The target is a bacterial protein containing the metal-binding domain of the Ada DNA repair family. The site spans two helical stretches, neighboring strands and the loops beside them, and the binder is an antibody Fv.

Target sequence: MEWQQSDAARWQAIVARDRGADGAFWYGVVTTGIYCRPHCPSRPRRENVRFFATPEAAQAAGMRPCRRCRPEREHDPCLTPA

Starting design: VH: EVQLQESGPSLVKPSQTLSLTCSVTGDSITNLSLSWIRKFPGNKLEYMGYISYDGDVKYHPSLKSRISITRDTSKNQYYLQLNSVTTEDTATYYCASGLPFVWGAGTTVTVSS VL: DIVLTQSPATLSVTPGDSVSLSCRASQSVYDNLHWYQQKSHESPRLLIKYASERQSGIPSRFSGSGSGTDFTLSINSVETEDFGMYFCQQGWYYPLTFGGGTKLEIK

Predicted complex (target, then binder):
Amino acid sequence: MEWQQSDAARWQAIVARDRGADGAFWYGVVTTGIYCRPHCPSRPRRENVRFFATPEAAQAAGMRPCRRCRPEREHDPCLTPA
Amino acid sequence: EVQLQESGPSLVKPSQTLSLTCSVTGDSITNLSLSWIRKFPGNKLEYMGYISYDGDVKYHPSLKSRISITRDTSKNQYYLQLNSVTTEDTATYYCASGLPFVWGAGTTVTVSS
Amino acid sequence: DIVLTQSPATLSVTPGDSVSLSCRASQSVYDNLHWYQQKSHESPRLLIKYASERQSGIPSRFSGSGSGTDFTLSINSVETEDFGMYFCQQGWYYPLTFGGGTKLEIK
């Protein structure tokens, strides 16, 4: 997958809120200390974004899970049918 | 301004449990994630595991059967227990917060009869 | 686990020399790689974060470069206070891992 190949591709997936990237990587925002799924509604600035292969790496770094996309869980609550 | 200080015995006998404390000043540990890291003789570093801001733990797979990381938020302290130690567990043990790490001072533990 | 290989294991130099220390990862860690210095009887000290961002308070003679699998720590005009161990560390994949270290020593 392209997001597994470069940070530029991962950033593009975040900008596009690409649900296909879910589970392929996570991102943290250094100014807030929050980590998210790739398709999270948040709108971080690129220079504040750091990438992680696993939720555990983000949590070891001291990041907290986003309450909207719940990146610490197996399934994205934002995909729950209404 | 977060400061970390390890404490505990400097000598532990084989087969016993190594128990260390990491005391934290400068912030509440409910805001922090804390890792334990050890440095063996010969300068090799090993990541042991972490405890998250809400108390969830994750251990390095090679230590999973022997390690316990806990905390007491009222004392602002973290704890490491390593069971069934051998001489190969002789190391300097660090607690470290965040990533990149902010390191404690380290405490050297020798496992010897 | 992601293996980080540091080379050389020991680097003997005269103060005033410029040096480069290598860290290579067994798979890409992108820019999620950090450099620490450890002197005798001290805890590790962060020098460079995220491959190239110098930590506040670190002298400008230290710089980092690289991404993916190949990373370099450069020290321009080594000073006597710079001798000691240098470690790289990846934060990309759990469990977090460290390089084996490079000892910088006086020739």

Binder residues are marked heavy or light, and numbering runs sequentially along each chain. All structures and outcomes here are computed predictions, and none has been checked by experiment. Each round edits the working design, meaning the best so far, and is judged against it.

Q: Is any binding benefit predicted from heavy Y50G?

A: None; it is a large predicted liability. Heavy Y50, in CDR-H2, rests against target E56, Q59 and A60 and hydrogen-bonds to Q59. With glycine, the binder cannot be placed reliably, which suggests that the ring anchors it on this helix. The tyrosine stays.

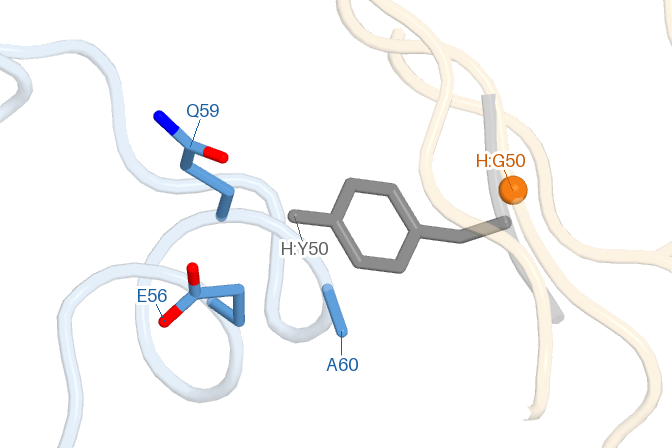
Heavy Y50G beside target E56, Q59 and A60, with the old side chain gray, the new residue orange and the target blue. Each close-up shows one of several predicted models, with close polar atoms joined by dashes; the text follows the consensus of the predictions, so the two can differ.

Q: Might light Y94K make this a weaker binder in the model?

A: Yes, a far weaker one is predicted. Light Y94, in CDR-L3, lies against target E56. Lysine could in principle pair with that glutamate, but no dependable binding arrangement emerges. The ring's broad surface probably matters more than an opposite charge, and the edit is dropped.

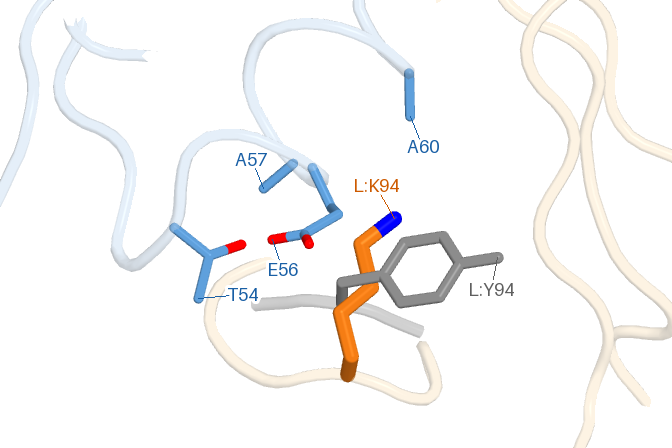
Light Y94K with target T54, E56, A57 and A60.

Q: Up, down, or flat: predicted binding after light Y50L?

A: Down, in the model. Light Y50, in CDR-L2, leans on target R50, and leucine still touches it. A branched aliphatic group may simply be a poorer partner than an aromatic ring for arginine's flat, charged end. The working design is unchanged.

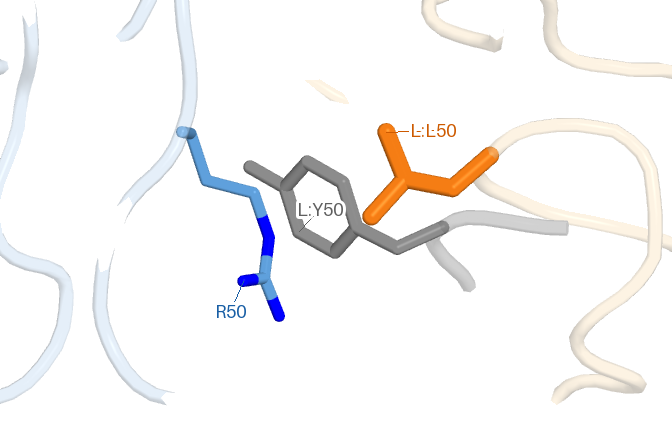
Light Y50L with target R50.

Q: Is any binding benefit expected from light E53Q + light Y94K?

A: None; the pair is a large predicted liability. Glutamine removes the charge behind light E53's salt bridge to target R50, and lysine again replaces the ring against target E56. The binder's placement becomes uncertain. Light Y94K did this alone, so little can be inferred about the glutamine. Neither is kept.

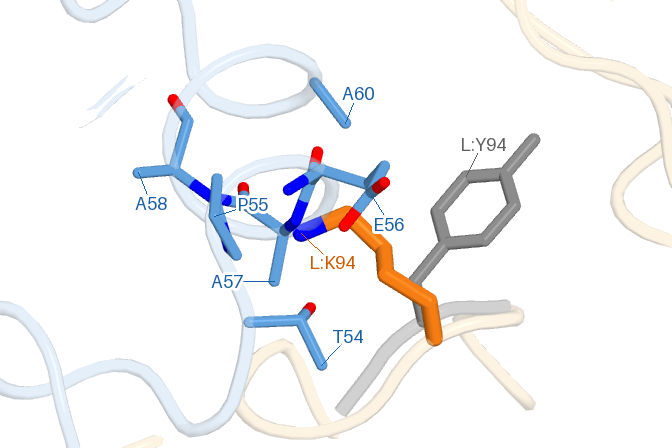
Light Y94K, laid onto the earlier design's pose, with target T54, E56, A57 and A60.

Q: Would heavy S52Y + light Y93D be expected to weaken binding?

A: No; predicted binding is stronger, in fact. Heavy S52 only grazes target Q59, whereas tyrosine lies across Q59 and M63 and hydrogen-bonds to the M63 backbone. Light D93 keeps the old contact with target A53 but gives up T54, and heavy K58 loses its salt bridge to target E56. The new tyrosine's reach plausibly outweighs those losses, though the edits are not separated. Both enter the working design.

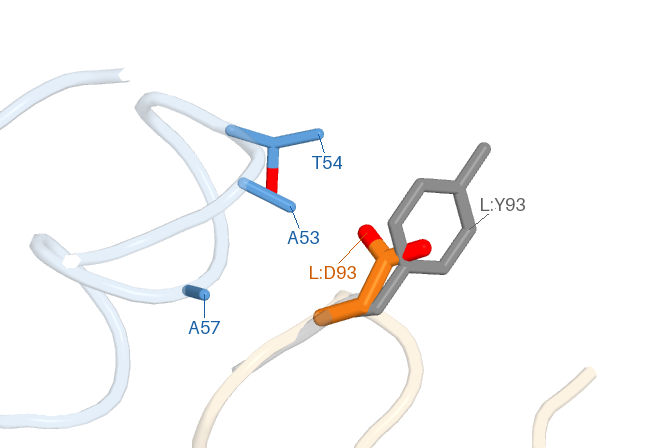
Light Y93D with target A53, T54 and A57.

Q: Up, down, or flat: modelled binding after light N32H?

A: Down, by prediction. Light N32, in CDR-L1, hydrogen-bonds to the backbone of target F51. Histidine preserves that bond and adds contact with target R50 and F51, while the bridge from heavy K58 to target E56 returns. These contacts do not explain the decline. Asparagine stays.

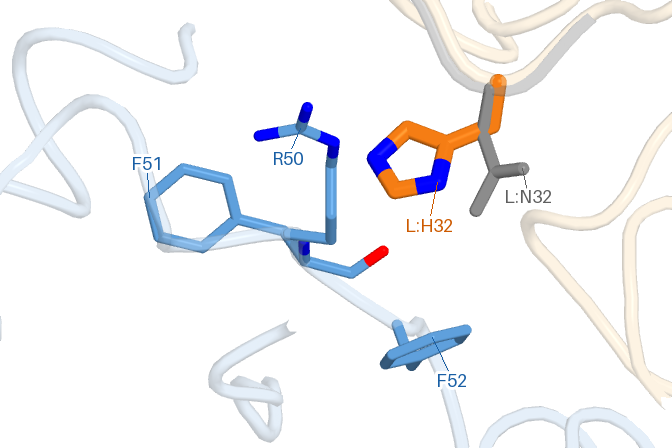
Light N32H with target R50, F51 and F52.

Q: Any predicted binding benefit from heavy Y53I + heavy K58Y?

A: None; together they are a predicted liability. Heavy I53 still meets target R64, and heavy Y58 still meets target E56. Heavy Y50 even gains a hydrogen bond to the target E56 backbone, and heavy Y52 reaches target P65. Losing a ring beside arginine or a positive charge beside glutamate could be the cost. Both edits are discarded.

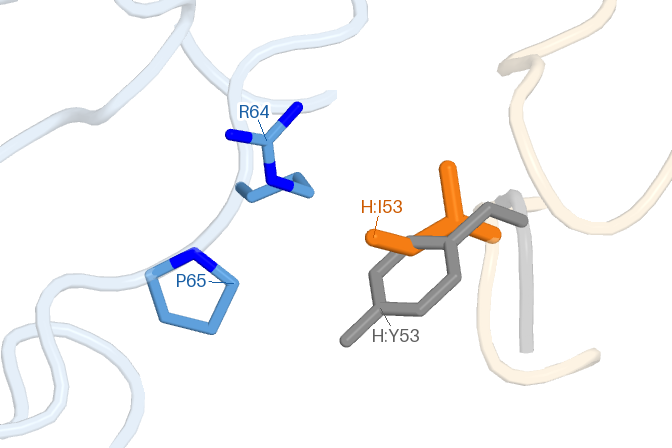
Heavy Y53I with target R64 and P65.

Q: Might heavy K58E + light L96I weaken modelled binding?

A: Yes, a weaker binder is predicted. Heavy E58 still touches target E56 but now puts two negative charges together, a likely source of repulsion. Light I96 meets target A60 as leucine did, while heavy S33 loses its hydrogen bond to the target Q59 backbone. The cost cannot be assigned to one edit, and neither is kept.

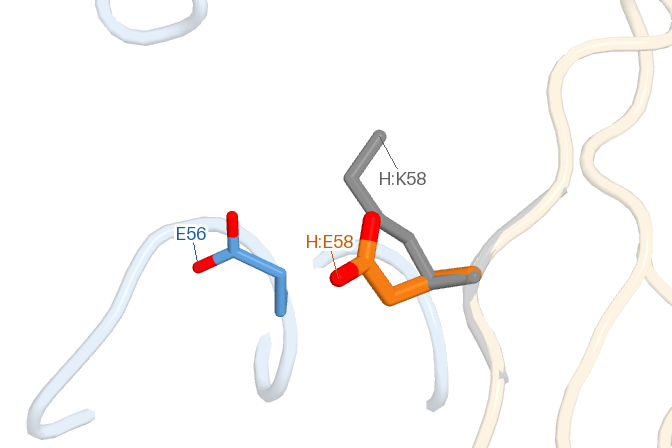
Heavy K58E with target E56.

Q: Up, down, or flat: predicted binding after light Y30H + light W92Y?

A: Up, by a large predicted margin. Light H30 keeps tyrosine's hydrogen bonds to target R10 and the Q4 backbone, adds one to D7, and touches Q5 in place of S6. Light Y92 preserves tryptophan's contacts with target R10, F51, F52 and A53, including the backbone-to-backbone bond with A53, and adds a hydrogen bond to R10. Better polar pairing with this charged helix may explain the joint gain. Both join the working design.

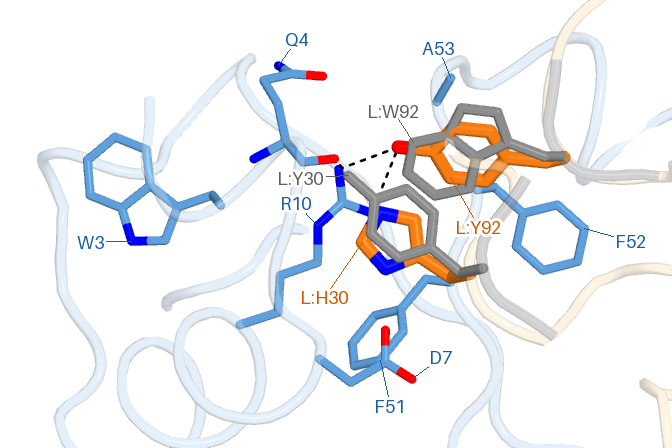
Light Y30H + light W92Y with target Q4, D7, R10, F51, F52 and A53.

Q: Any computed binding benefit from light Y50D?

A: No benefit and no harm are predicted. Aspartate replaces the ring's contact with target R50 by a salt bridge, and light N32 now touches that arginine too. However, light E53 loses its own bridge to it, and light H30 leaves target Q5. One acid appears to take over from another, so light Y50 stays.

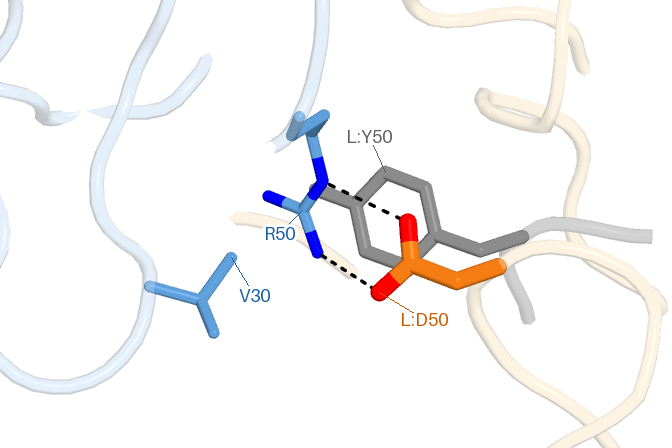
Light Y50D with target V30 and R50.

Q: Would heavy Y50R + heavy G98P be expected to make a weaker binder?

A: Yes, far weaker in the model. Heavy Y50 had covered target Q59 and A60 and bonded to Q59, while heavy G98, in CDR-H3, had just brushed target A60 and A61. The variant has no trustworthy placement. Arginine may be a poor substitute for the ring, or proline may distort the loop. Both are dropped.

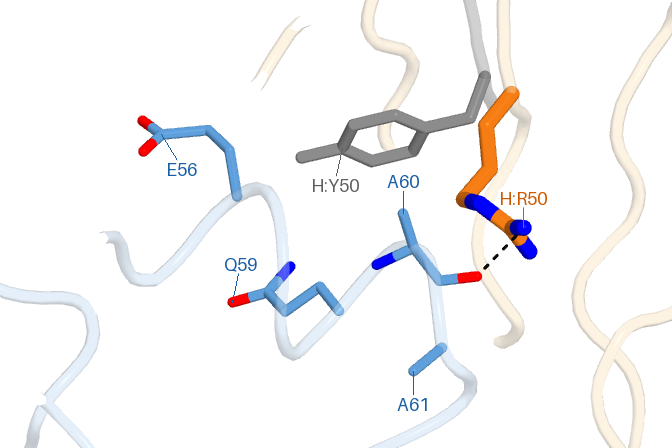
Heavy Y50R with target E56, Q59, A60 and A61.

Q: Up, down, or flat: computed binding after heavy G98N + light D93P?

A: Sharply down, by prediction. The binder sits differently: heavy N98 meets target T31, whereas glycine lay near target A60 and A61, and light P93 loses aspartate's hold on target A53. Added bulk in one loop or a constrained backbone in the other could disfavor the earlier fit. The working design stands.

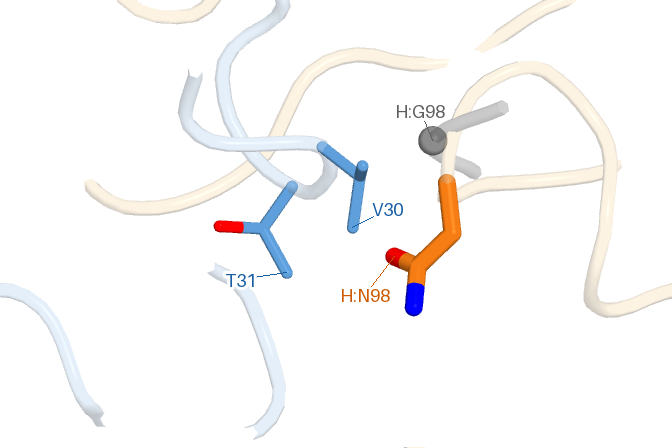
Heavy G98N with target V30 and T31, the old binder laid onto the new pose.

Q: Is any binding benefit predicted from heavy T30D + heavy Y53D?

A: None; they are a large predicted liability. Heavy position 30 goes from grazing target R64 to having no stable contact, and heavy D53 swaps ring contact with that arginine for a salt bridge. Elsewhere, light D31 leaves target D7 and bridges to target R50, light Y50 reaches target V30, and light H30 loses target Q5. Charge pairing may not compensate for the missing ring, though either edit could be responsible. Neither is retained.

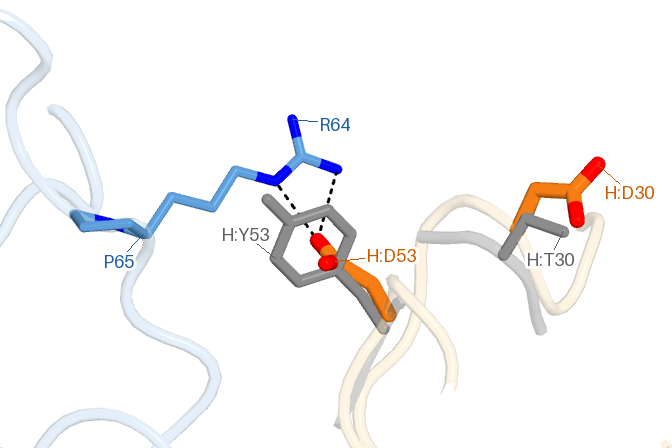
Heavy T30D + heavy Y53D with target R64 and P65.

Q: Might heavy Y53F + light Y94F weaken predicted binding?

A: Not weaker, just about equivalent in the model. Heavy F53 stays on target R64 and adds P65, while light F94 stays on target E56. Light Y50 reaches target V30, and light D31 moves clear of target D7. Both edits remove only a hydroxyl, suggesting that the rings do the work. The working design keeps its tyrosines.

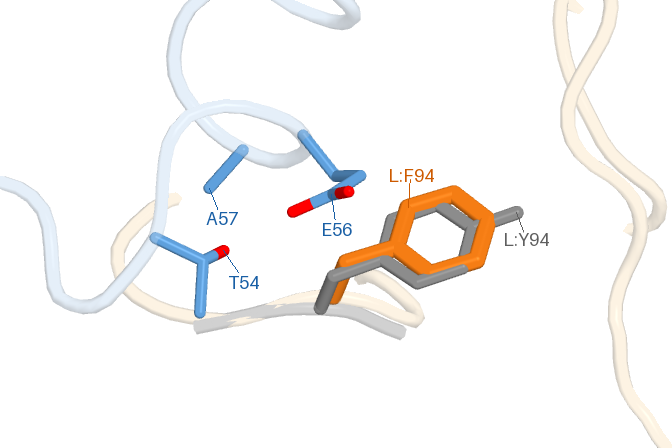
Light Y94F with target T54, E56 and A57.

Q: Up, down, or flat: expected binding after heavy Y52L + light Y92W?

A: Far down, in the model. Heavy L52 still touches target Q59 but loses both the contact and the hydrogen bond with M63. Light W92 holds target F51, F52 and A53 but lets go of R10. Hydrogen bonds from heavy S33 to target Q59 and light H30 to target D7 also vanish, though heavy N31 gains one to target R64. Both tyrosines seem useful for combining a ring with a hydroxyl, but their shares are unresolved. They stay.

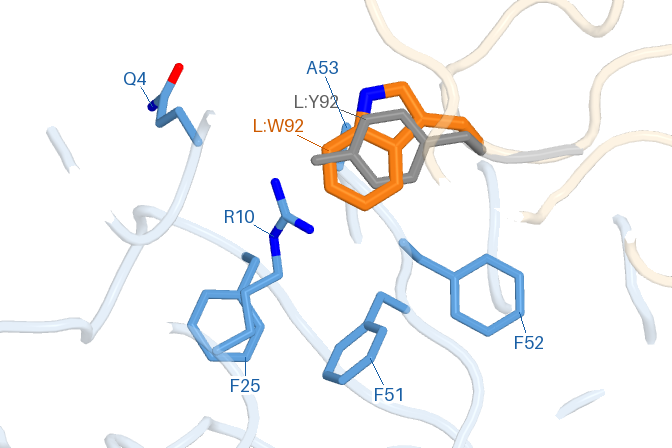
Light Y92W with target R10, F51, F52 and A53.

Q: Any modelled binding benefit from heavy L99I + light E53S?

A: No benefit, no harm, by prediction. Heavy I99 keeps leucine's contact with target A61, adds A60, and forms a backbone-to-backbone bond with A61. Light S53 gives up the salt bridge to target R50. Either gain and loss cancel or neither matters much, and the edits are not carried forward.

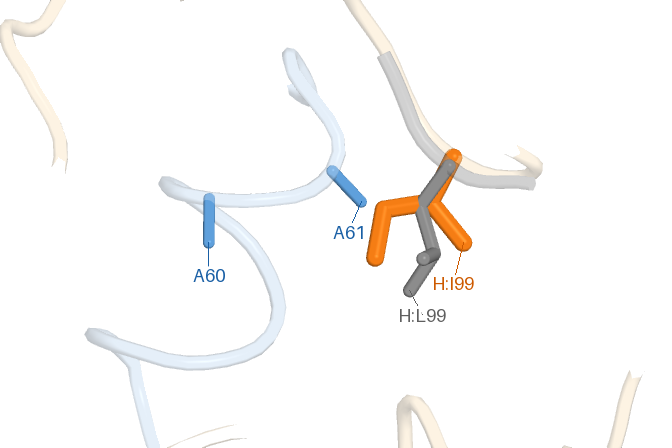
Heavy L99I with target A60 and A61.

Q: Would light H30S be expected to make this a weaker binder?

A: Not weaker; it is predicted to be stronger. Of histidine's contacts with target Q4, Q5, D7 and R10, serine keeps only the hydrogen bond to D7. Light Y92 also stops resting on target R10, though it still bonds to it. The contacts alone do not explain the gain; perhaps a small donor meets the aspartate with less strain. Serine enters the working design.

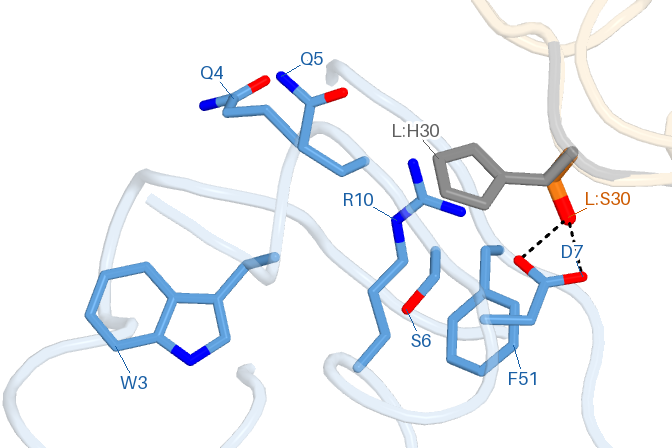
Light H30S with target Q4, Q5, S6, D7 and R10.

Q: Up, down, or flat: predicted binding after heavy Y50W + light E53Y?

A: Down, by a large predicted margin. Heavy W50 still covers target E56, Q59 and A60, but hydrogen-bonds to the E56 backbone instead of Q59. Light Y53 only skims target R50, where glutamate formed a salt bridge. Heavy N31 gains a bond to target R64, yet the added bulk or lost polar pairings apparently count for more. Neither edit is kept.

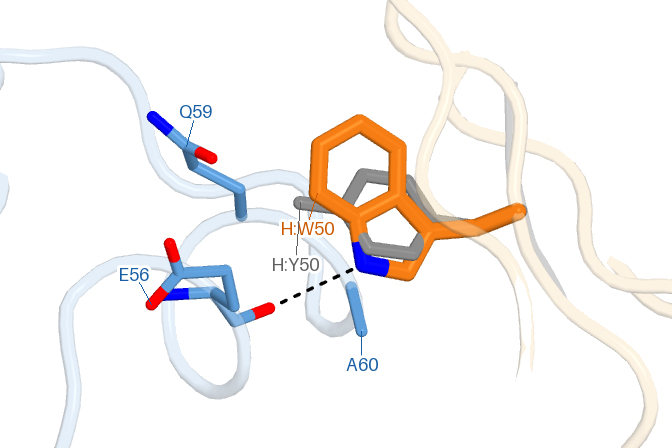
Heavy Y50W with target E56, Q59 and A60.

The best design overall carries heavy S52Y + light Y30S + light W92Y + light Y93D. It is predicted to bind far better than the start, with a confidently modelled interface.

Final design: VH: EVQLQESGPSLVKPSQTLSLTCSVTGDSITNLSLSWIRKFPGNKLEYMGYIYYDGDVKYHPSLKSRISITRDTSKNQYYLQLNSVTTEDTATYYCASGLPFVWGAGTTVTVSS VL: DIVLTQSPATLSVTPGDSVSLSCRASQSVSDNLHWYQQKSHESPRLLIKYASERQSGIPSRFSGSGSGTDFTLSINSVETEDFGMYFCQQGYDYPLTFGGGTKLEIK

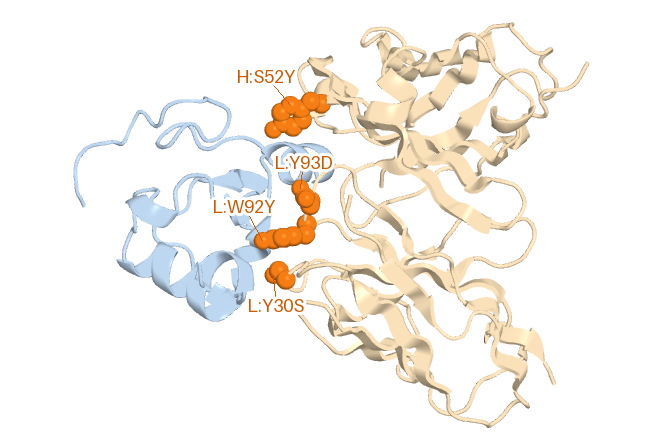
The whole final complex, with the target pale blue, the binder pale orange and side chains that differ from the start as orange spheres.

Against this target, the predictions favor aromatic rings along the helix and loop from target E56 to R64. Tyrosine is favored at heavy 50 and heavy 52, where it also hydrogen-bonds to target Q59 and the M63 backbone, respectively. At heavy 53 and light 94, tyrosine or phenylalanine serves. Across the rest of the site, they favor a small hydrogen-bond donor at light 30 for target D7, tyrosine at light 92 for target R10 and F51 to A53, and asparagine over histidine at light 32. Aspartate is accommodated at light 93, and target R50 accepts tyrosine or aspartate at light 50 better than leucine.

The predictions argue most directly against stripping the ring from heavy 50 or light 94. On the less certain evidence of paired edits, they also discourage arginine or tryptophan at heavy 50, a nonaromatic residue at heavy 53, an acid at heavy 58 beside target E56, and replacing the glycine at heavy 98.